Interviewer: A tryptophan just beyond a run of arginines stands out at this site on GM16203, a protein from the melanogaster subgroup. Its partner here is a 74-residue minibinder.

The target sequence: MGKSWLYSLKKDDFPAIARALGIKLEGLVEEMRKTLSEFIDQTADEPESVAIIEALEKEYGRRPARRGESHRRRRPWVRSLDFR

The starting binder: SLSREEAGETIRAAARFHRNVRRRYRRAIRSGGASPAELARYENLIDGLGFAREMFIERYRELEREEREAAAAQ

Folding the sequences together gives this model.
């Protein structure tokens, strides 16, 4: 499980990741990335957390930022917080 | 990149862990010995596993739709 995907994250990605992992991520993007990196290290022996972190890595590590055609800020993950 | 099958595996794992953590949480409440911080961690993890499951269900459905559209285009 790598950590390079953390450097692809934008500010708006962190709320969903924080909630999925049950942690608080606050402050500047650099601070949130560091907190997330430390959480990954601290939970490396917890199967529940590792499974979710690996899935998040695959989800967010796919990064087709090369397109740049659409800069709309509509993300399903942000709006799906109302679902149960 | 996340495949449809990997999303399905994640959904099932999250559901299994969600049940296991809820069981541990109920046990911690019954014992009366868990600190507020320990209970809060359980509560946050329970919410997070539910949220992550919904996230990957939605991703699974997107991947199914993409597969149908690709098949229809051939």
């Amino acid at each position: 499980m790598g950590k390079s995907w953390l450097y692809s994250l934008k500010k708006d990605d962190f709320p969903a990741i924080a909630r999925a992992l049950g942690i608080k991520l606050e402050g500047l993007v650099e601070e949130m990335r560091k907190t997330l990196s430390e959480f990954i290290d601290q939970t490396a022996d917890e199967p529940e957390s590792v499974a979710i972190i690996e899935a998040l890595e695959k989800e967010y590590g796919r990064r087709p930022a090369r397109r740049g055609e659409s800069h709309r800020r509509r993300r399903p993950w942000v709006r799906s917080l109302d679902f149960r | 990149s996340l495949s449809r099958e990997e999303a399905g595996e994640t959904i099932r794992a999250a559901a299994r862990f969600h049940r296991n953590v809820r069981r541990r949480y109920r046990r911690a409440i019954r014992s009366g010995g868990a600190s507020p911080a320990e209970l809060a961690r359980y509560e946050n993890l329970i919410d997070g596993l539910g949220f992550a499951r919904e996230m990957f269900i939605e991703r699974y459905r997107e991947l199914e739709r993409e597969e149908r559209e690709a098949a229809a285009a051939q």

How do they meet?

Designer: Every structure and effect on binding here is a prediction, presumably a reasonable guess, and none is measured. That tryptophan, the target's Trp77, lies against the binder's second helix, as do the target's Ala16, Ala20 and Leu56. The binder's first helix runs past the target's Glu48, Ala55 and Lys58.

Interviewer: Is D47P, in the second helix, favourable or unfavourable for binding?

Designer: Favourable, by prediction, and it becomes the current lead. The binder's Asp47 has a salt bridge to the target's Arg19, while proline makes no lasting contact. Elsewhere, the binder's Arg24 gains a salt bridge to the target's Glu46. Proline constrains the backbone, so it may adjust how the helices sit.

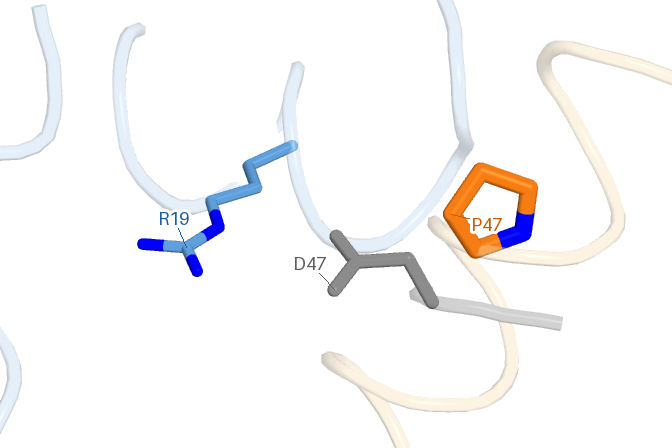
D47P beside the target's Arg19, with the old side chain gray, the new one orange and target residues blue. In every panel, a dashed line is a polar contact in that particular model; the text counts only contacts that most of the models share.

Interviewer: Would swapping the current lead for the F17Y variant improve it?

Designer: Yes, a large predicted improvement, and the edit is kept. Either ring at this first-helix position rests against the target's Glu46, Glu48 and Ser49. With the same neighbours, the likely explanation is that tyrosine's hydroxyl suits this polar, acidic patch.

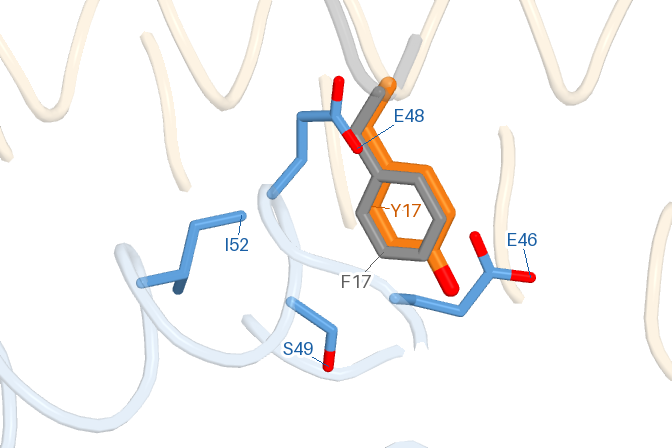
F17Y with the target's Glu46, Glu48, Ser49 and Ile52.

Interviewer: Does M55A leave binding unchanged?

Designer: No, predicted binding drops sharply, so methionine stays. From the second helix, the binder's Met55 reaches the target's Ala16, and alanine seems too short to do so. The binder's Phe51 also loses the target's Ala20, and its Arg16 loses a salt bridge to the target's Glu48.

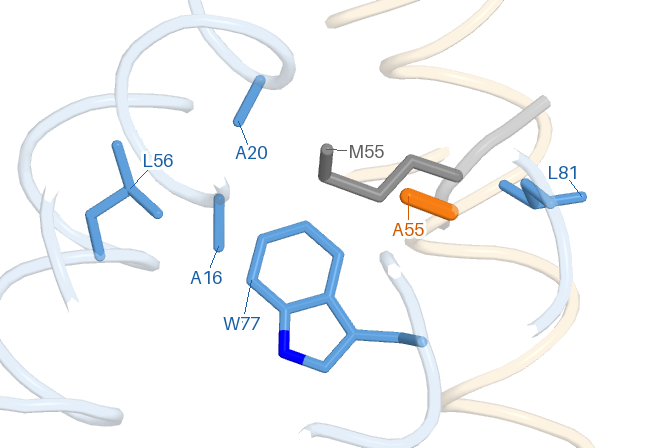
M55A with the target's Ala16, Ala20, Leu56, Trp77 and Leu81.

Interviewer: Does L45K give the target a stronger partner?

Designer: No, it is modelled as a much weaker one and is dropped. Leu45, on the binder's second helix, only grazes the target's Leu21 and Gly22. Lysine settles against Gly22, and the binder's Met55 gains the target's Ala20. These contacts don't explain the loss.

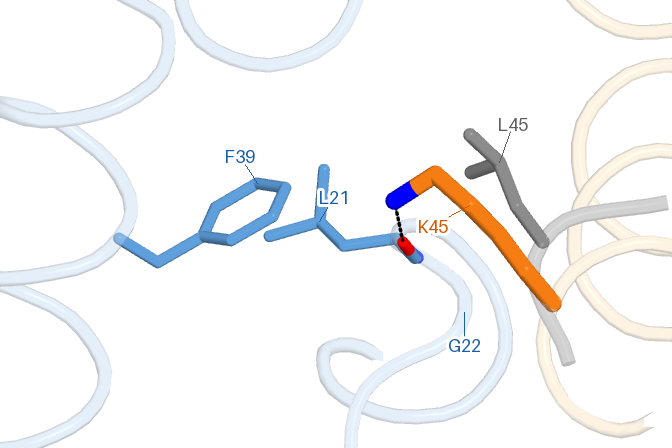
L45K with the target's Leu21, Gly22 and Phe39.

Interviewer: What would you expect A52E to do to binding strength?

Designer: Probably weaken it greatly, so alanine remains. The binder's Ala52, in the second helix, sits against the target's Ala20, whereas the glutamate variant cannot be placed reliably on the target. This close, nonpolar spot presumably has no room for a larger, charged side chain.

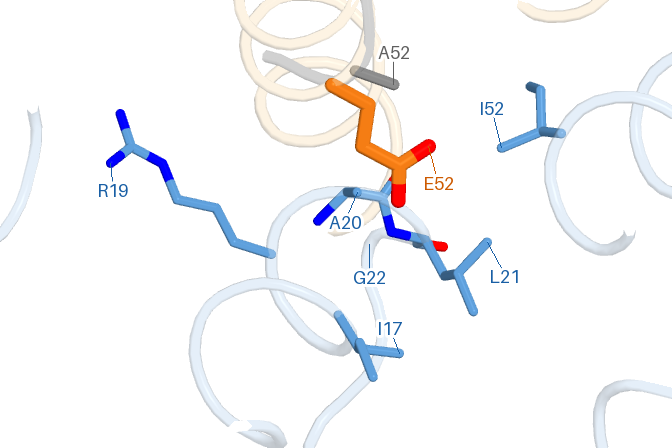
A52E laid onto the earlier design's pose, with the target's Ile17, Arg19, Ala20, Leu21, Gly22 and Ile52.

Interviewer: Is E62I a gain or a loss, in your view?

Designer: Seemingly neither; the prediction is a wash, and the current lead stands. Neither side chain at this second-helix position keeps in touch with the target, which may be why trading a charge for a hydrophobic group matters so little.

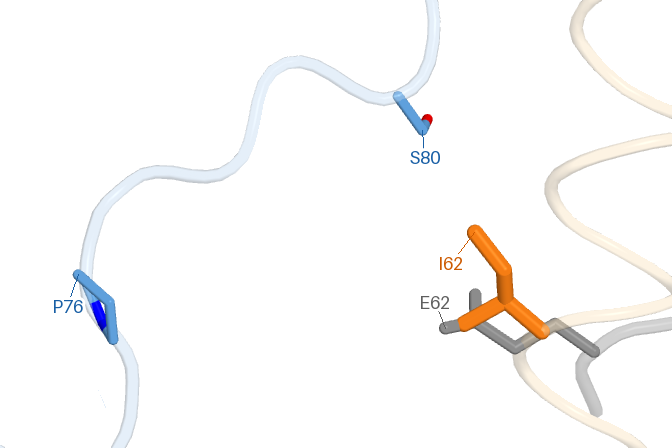
E62I with the target's Pro76 and Ser80.

Interviewer: Is N20V, in the first helix, favourable or unfavourable?

Designer: Neither; it looks neutral in the prediction and isn't kept. The binder's Asn20 brushes the target's Glu48, and valine has no regular partner. The binder's Arg41 gains contacts with the target's Leu21, Gly22 and Phe39, while its Ala13 and Ala14 lose the target's Glu48 and Ile52, respectively. Those changes may cancel.

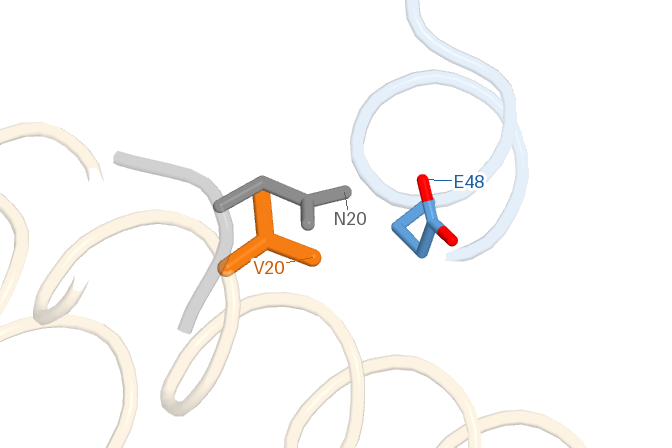
N20V with the target's Glu48.

Interviewer: Would the F51Y variant improve on the current lead?

Designer: No, it is computed to be a lateral change, so phenylalanine stays. Both rings lie across the target's Ala16, Arg19 and Ala20 from the binder's second helix. The ring apparently does the work, and the hydroxyl adds little.

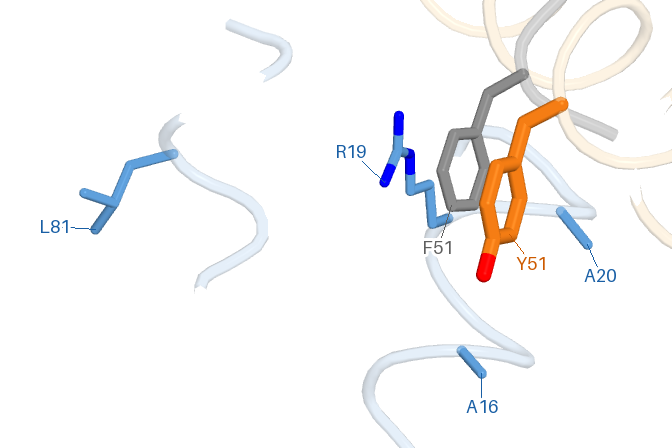
F51Y with the target's Ala16, Arg19, Ala20 and Leu81.

Interviewer: Does F51M leave binding unchanged?

Designer: No, modelled binding falls a long way, and the edit is discarded. Methionine keeps the target's Arg19 but loses Ala16 and Ala20. The binder's Asn20 and Met55 pick up contacts, but its Phe56 and Arg59 come away from the target's Leu56 and Glu59. A flexible chain probably covers the small alanines less well than a flat ring.

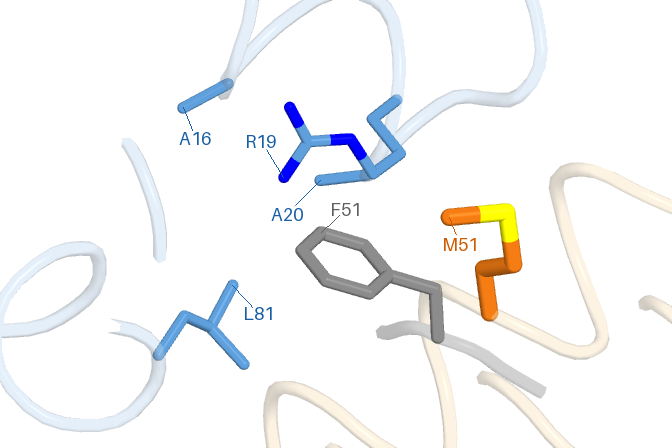
F51M with the target's Ala16, Arg19, Ala20 and Leu81.

Interviewer: Could you tell me whether E6L makes a stronger partner?

Designer: It makes a far weaker one, by prediction, and isn't adopted. Glu6, early in the binder's first helix, lies along the target's Lys58 and forms a salt bridge with it. With leucine, no dependable arrangement of the complex emerges. A hydrophobic side chain may be poorly suited to this charged setting.

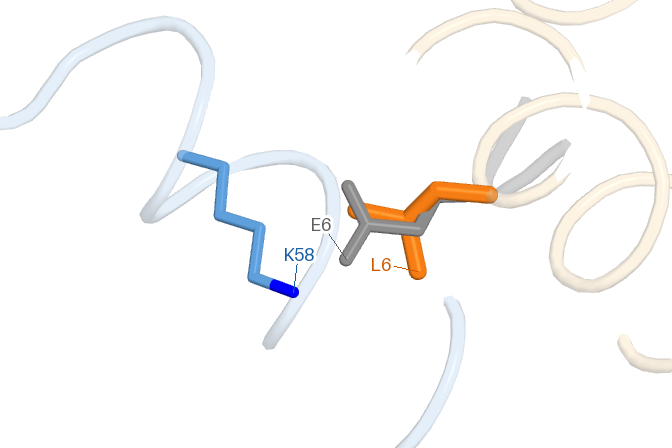
E6L laid onto the earlier design's pose, with the target's Lys58.

Interviewer: What do you expect A13V to do to binding, if anything?

Designer: Probably strengthen it, and this variant becomes the current lead. Ala13, in the binder's first helix, touches the target's Glu48; valine reaches Ala51 as well, perhaps filling a small gap. The binder's Arg41 gains hydrogen bonds to the backbone of the target's Leu21 and Gly22, plus contact with Phe39. In exchange, the binder's Thr10 and Ala14 lose the target's Ile52, and its Arg59 no longer rests against the target's Glu59.

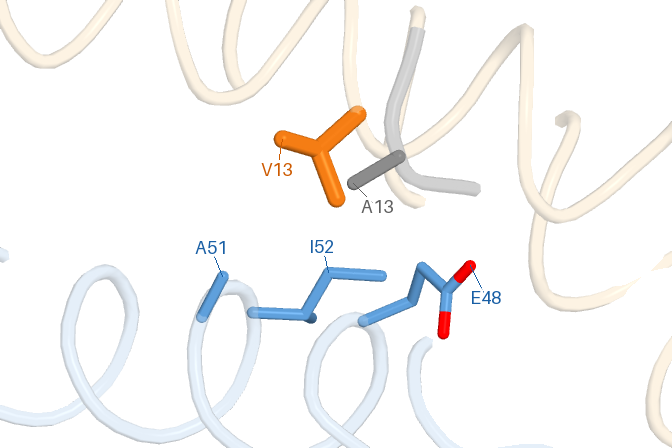
A13V with the target's Glu48, Ala51 and Ile52.

Interviewer: Would you call F56Q a gain or a loss?

Designer: Seemingly a heavy loss in predicted binding, so phenylalanine is retained. Phe56, on the binder's second helix, covers the target's Ala55 and Leu56. The glutamine variant's placement is uncertain, which suggests that a polar amide cannot replace the ring on this hydrophobic surface.

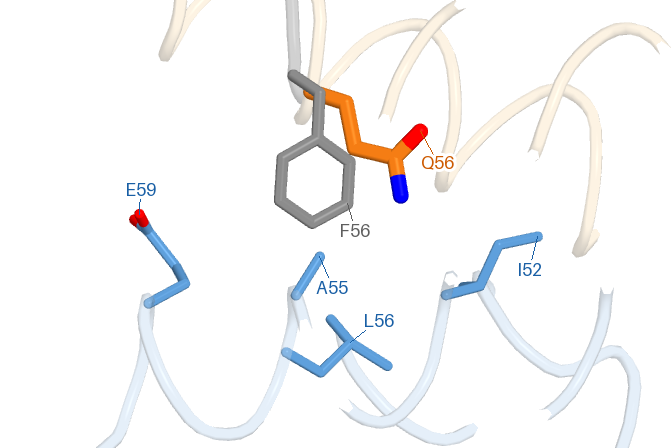
F56Q laid onto the earlier design's pose, with the target's Ile52, Ala55, Leu56 and Glu59.

Interviewer: Is the charge reversal E6K favourable or unfavourable?

Designer: Neither; it is predicted to be neutral, and the current lead stays. The binder's Glu6 pairs with the target's Lys58 and lysine doesn't, while the binder's Arg59 again lies against the target's Glu59. This step suggests that the Lys58 salt bridge is dispensable. Leucine's trouble may have been its lack of polarity, though that edit was made without A13V.

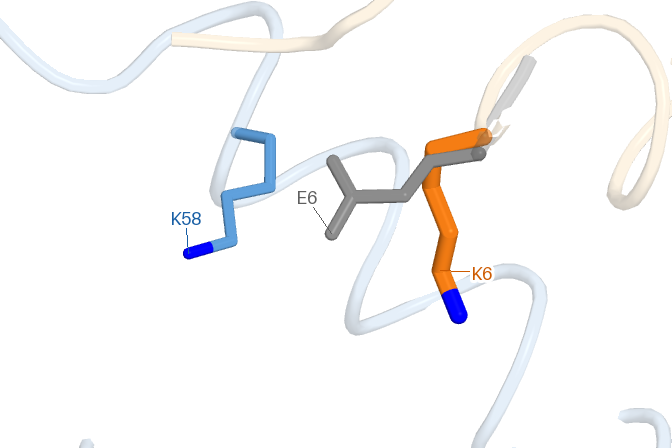
E6K with the target's Lys58.

Interviewer: Would switching to the F51R variant be an improvement?

Designer: No, a major predicted setback, and it is set aside. In the current lead, Phe51 touches the target's Ala16, Arg19, Ala20, Trp77 and Leu81. Arginine retains only the like-charged Arg19. The binder shifts, making new contacts through its Ser1 and Met55 but losing the hydrogen bonds from its Arg41. As with methionine, the missing aromatic ring is the likely cause.

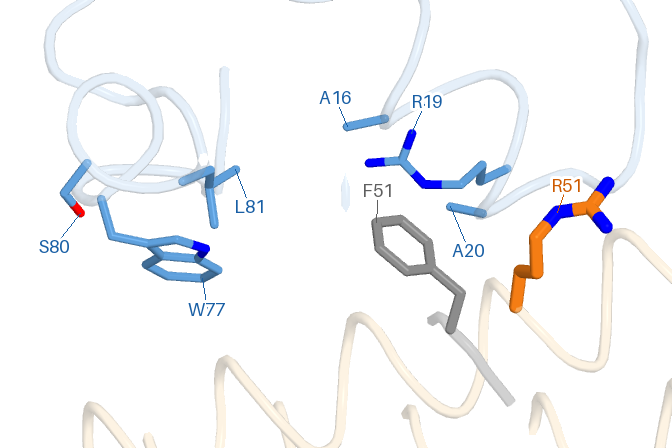
F51R with the target's Ala16, Arg19, Ala20, Trp77, Ser80 and Leu81.

Interviewer: Does R41K leave binding unchanged?

Designer: Yes, about unchanged as modelled, so arginine stays. From the binder's second helix, Arg41 hydrogen-bonds to the backbone of the target's Leu21 and Gly22 and leans on Phe39; lysine holds none of these. The binder's Tyr17 also loses its packing with the target's Glu46, while its Arg59 regains packing with the target's Glu59. Arg41's contacts seem to be worth less than they look.

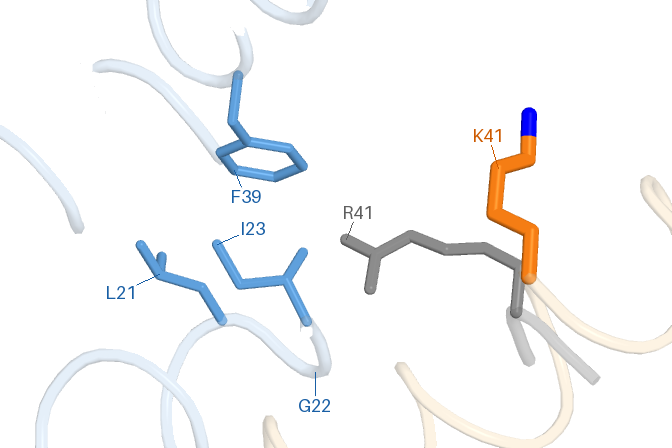
R41K with the target's Leu21, Gly22, Ile23 and Phe39.

Interviewer: Does L45R give the target a stronger partner than the current lead?

Designer: No, an equivalent one in the prediction, and it isn't carried forward. Where leucine skims the target's Leu21 and Gly22, arginine hydrogen-bonds to the Leu21 backbone and meets Phe39. The binder's Arg41 loses its hold on that same patch, so one arginine appears to replace the other. Lysine at position 45 makes no such hydrogen bond, which might contribute to its poorer showing in an earlier lead.

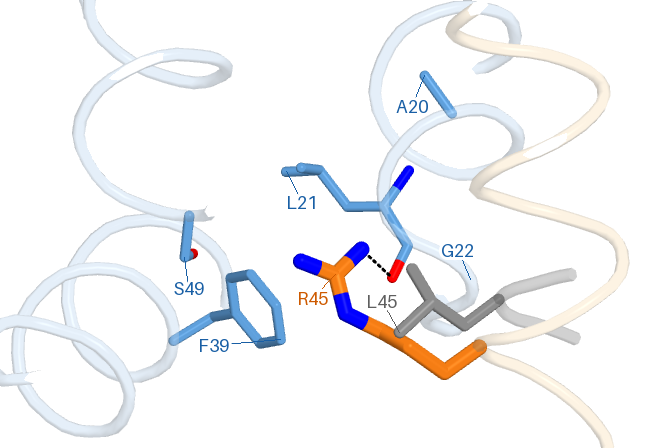
L45R with the target's Ala20, Leu21, Gly22, Phe39 and Ser49.

Interviewer: Which design comes out best overall?

Designer: D47P/F17Y/A13V, which is predicted to bind far better than the start and has a confidently modelled interface.

Its sequence: SLSREEAGETIRVAARYHRNVRRRYRRAIRSGGASPAELARYENLIPGLGFAREMFIERYRELEREEREAAAAQ

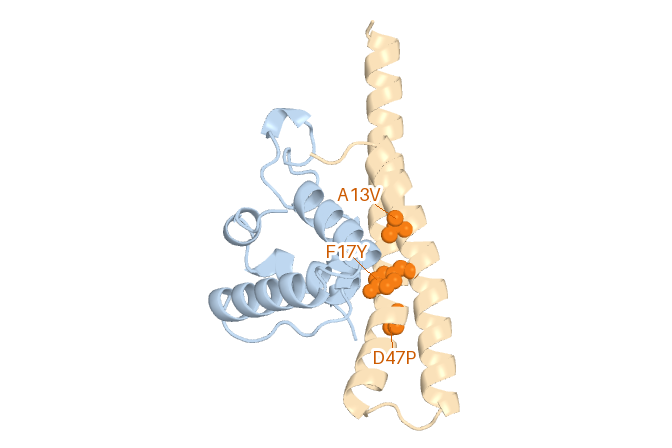
The whole D47P/F17Y/A13V complex, with the target pale blue, the binder pale orange and the side chains that differ from the start as orange spheres.

Interviewer: So what does this target want from a binder?

Designer: The predictions favor a hydrophobic cluster on the binder's second helix. Position 51 needs an aromatic ring over the target's Ala16, Arg19 and Ala20, next to Trp77 and Leu81. Position 52 suits a small alanine against the target's Ala20. Position 55 suits a long nonpolar chain reaching the target's Ala16, Leu56 and Trp77, and position 56 a phenylalanine on the target's Ala55 and Leu56. Proline is preferred to aspartate at 47, probably for an indirect reason.

On the first helix, they favor valine at 13 and tyrosine at 17, which in the final model hydrogen-bonds to the target's Glu46. Alongside, the binder's Arg16 and Arg24 pair with the target's Glu48 and Glu46.

They argue against losing the ring at binder position 51, shortening 55, putting charged or polar groups at 52 or 56, and using leucine at 6 or lysine at 45. The edits tried at 20, 41 and 62 make little predicted difference. The salt bridge from 6 and the hydrogen bonds from 41 each appear expendable, whereas the hydrophobic cluster should be preserved.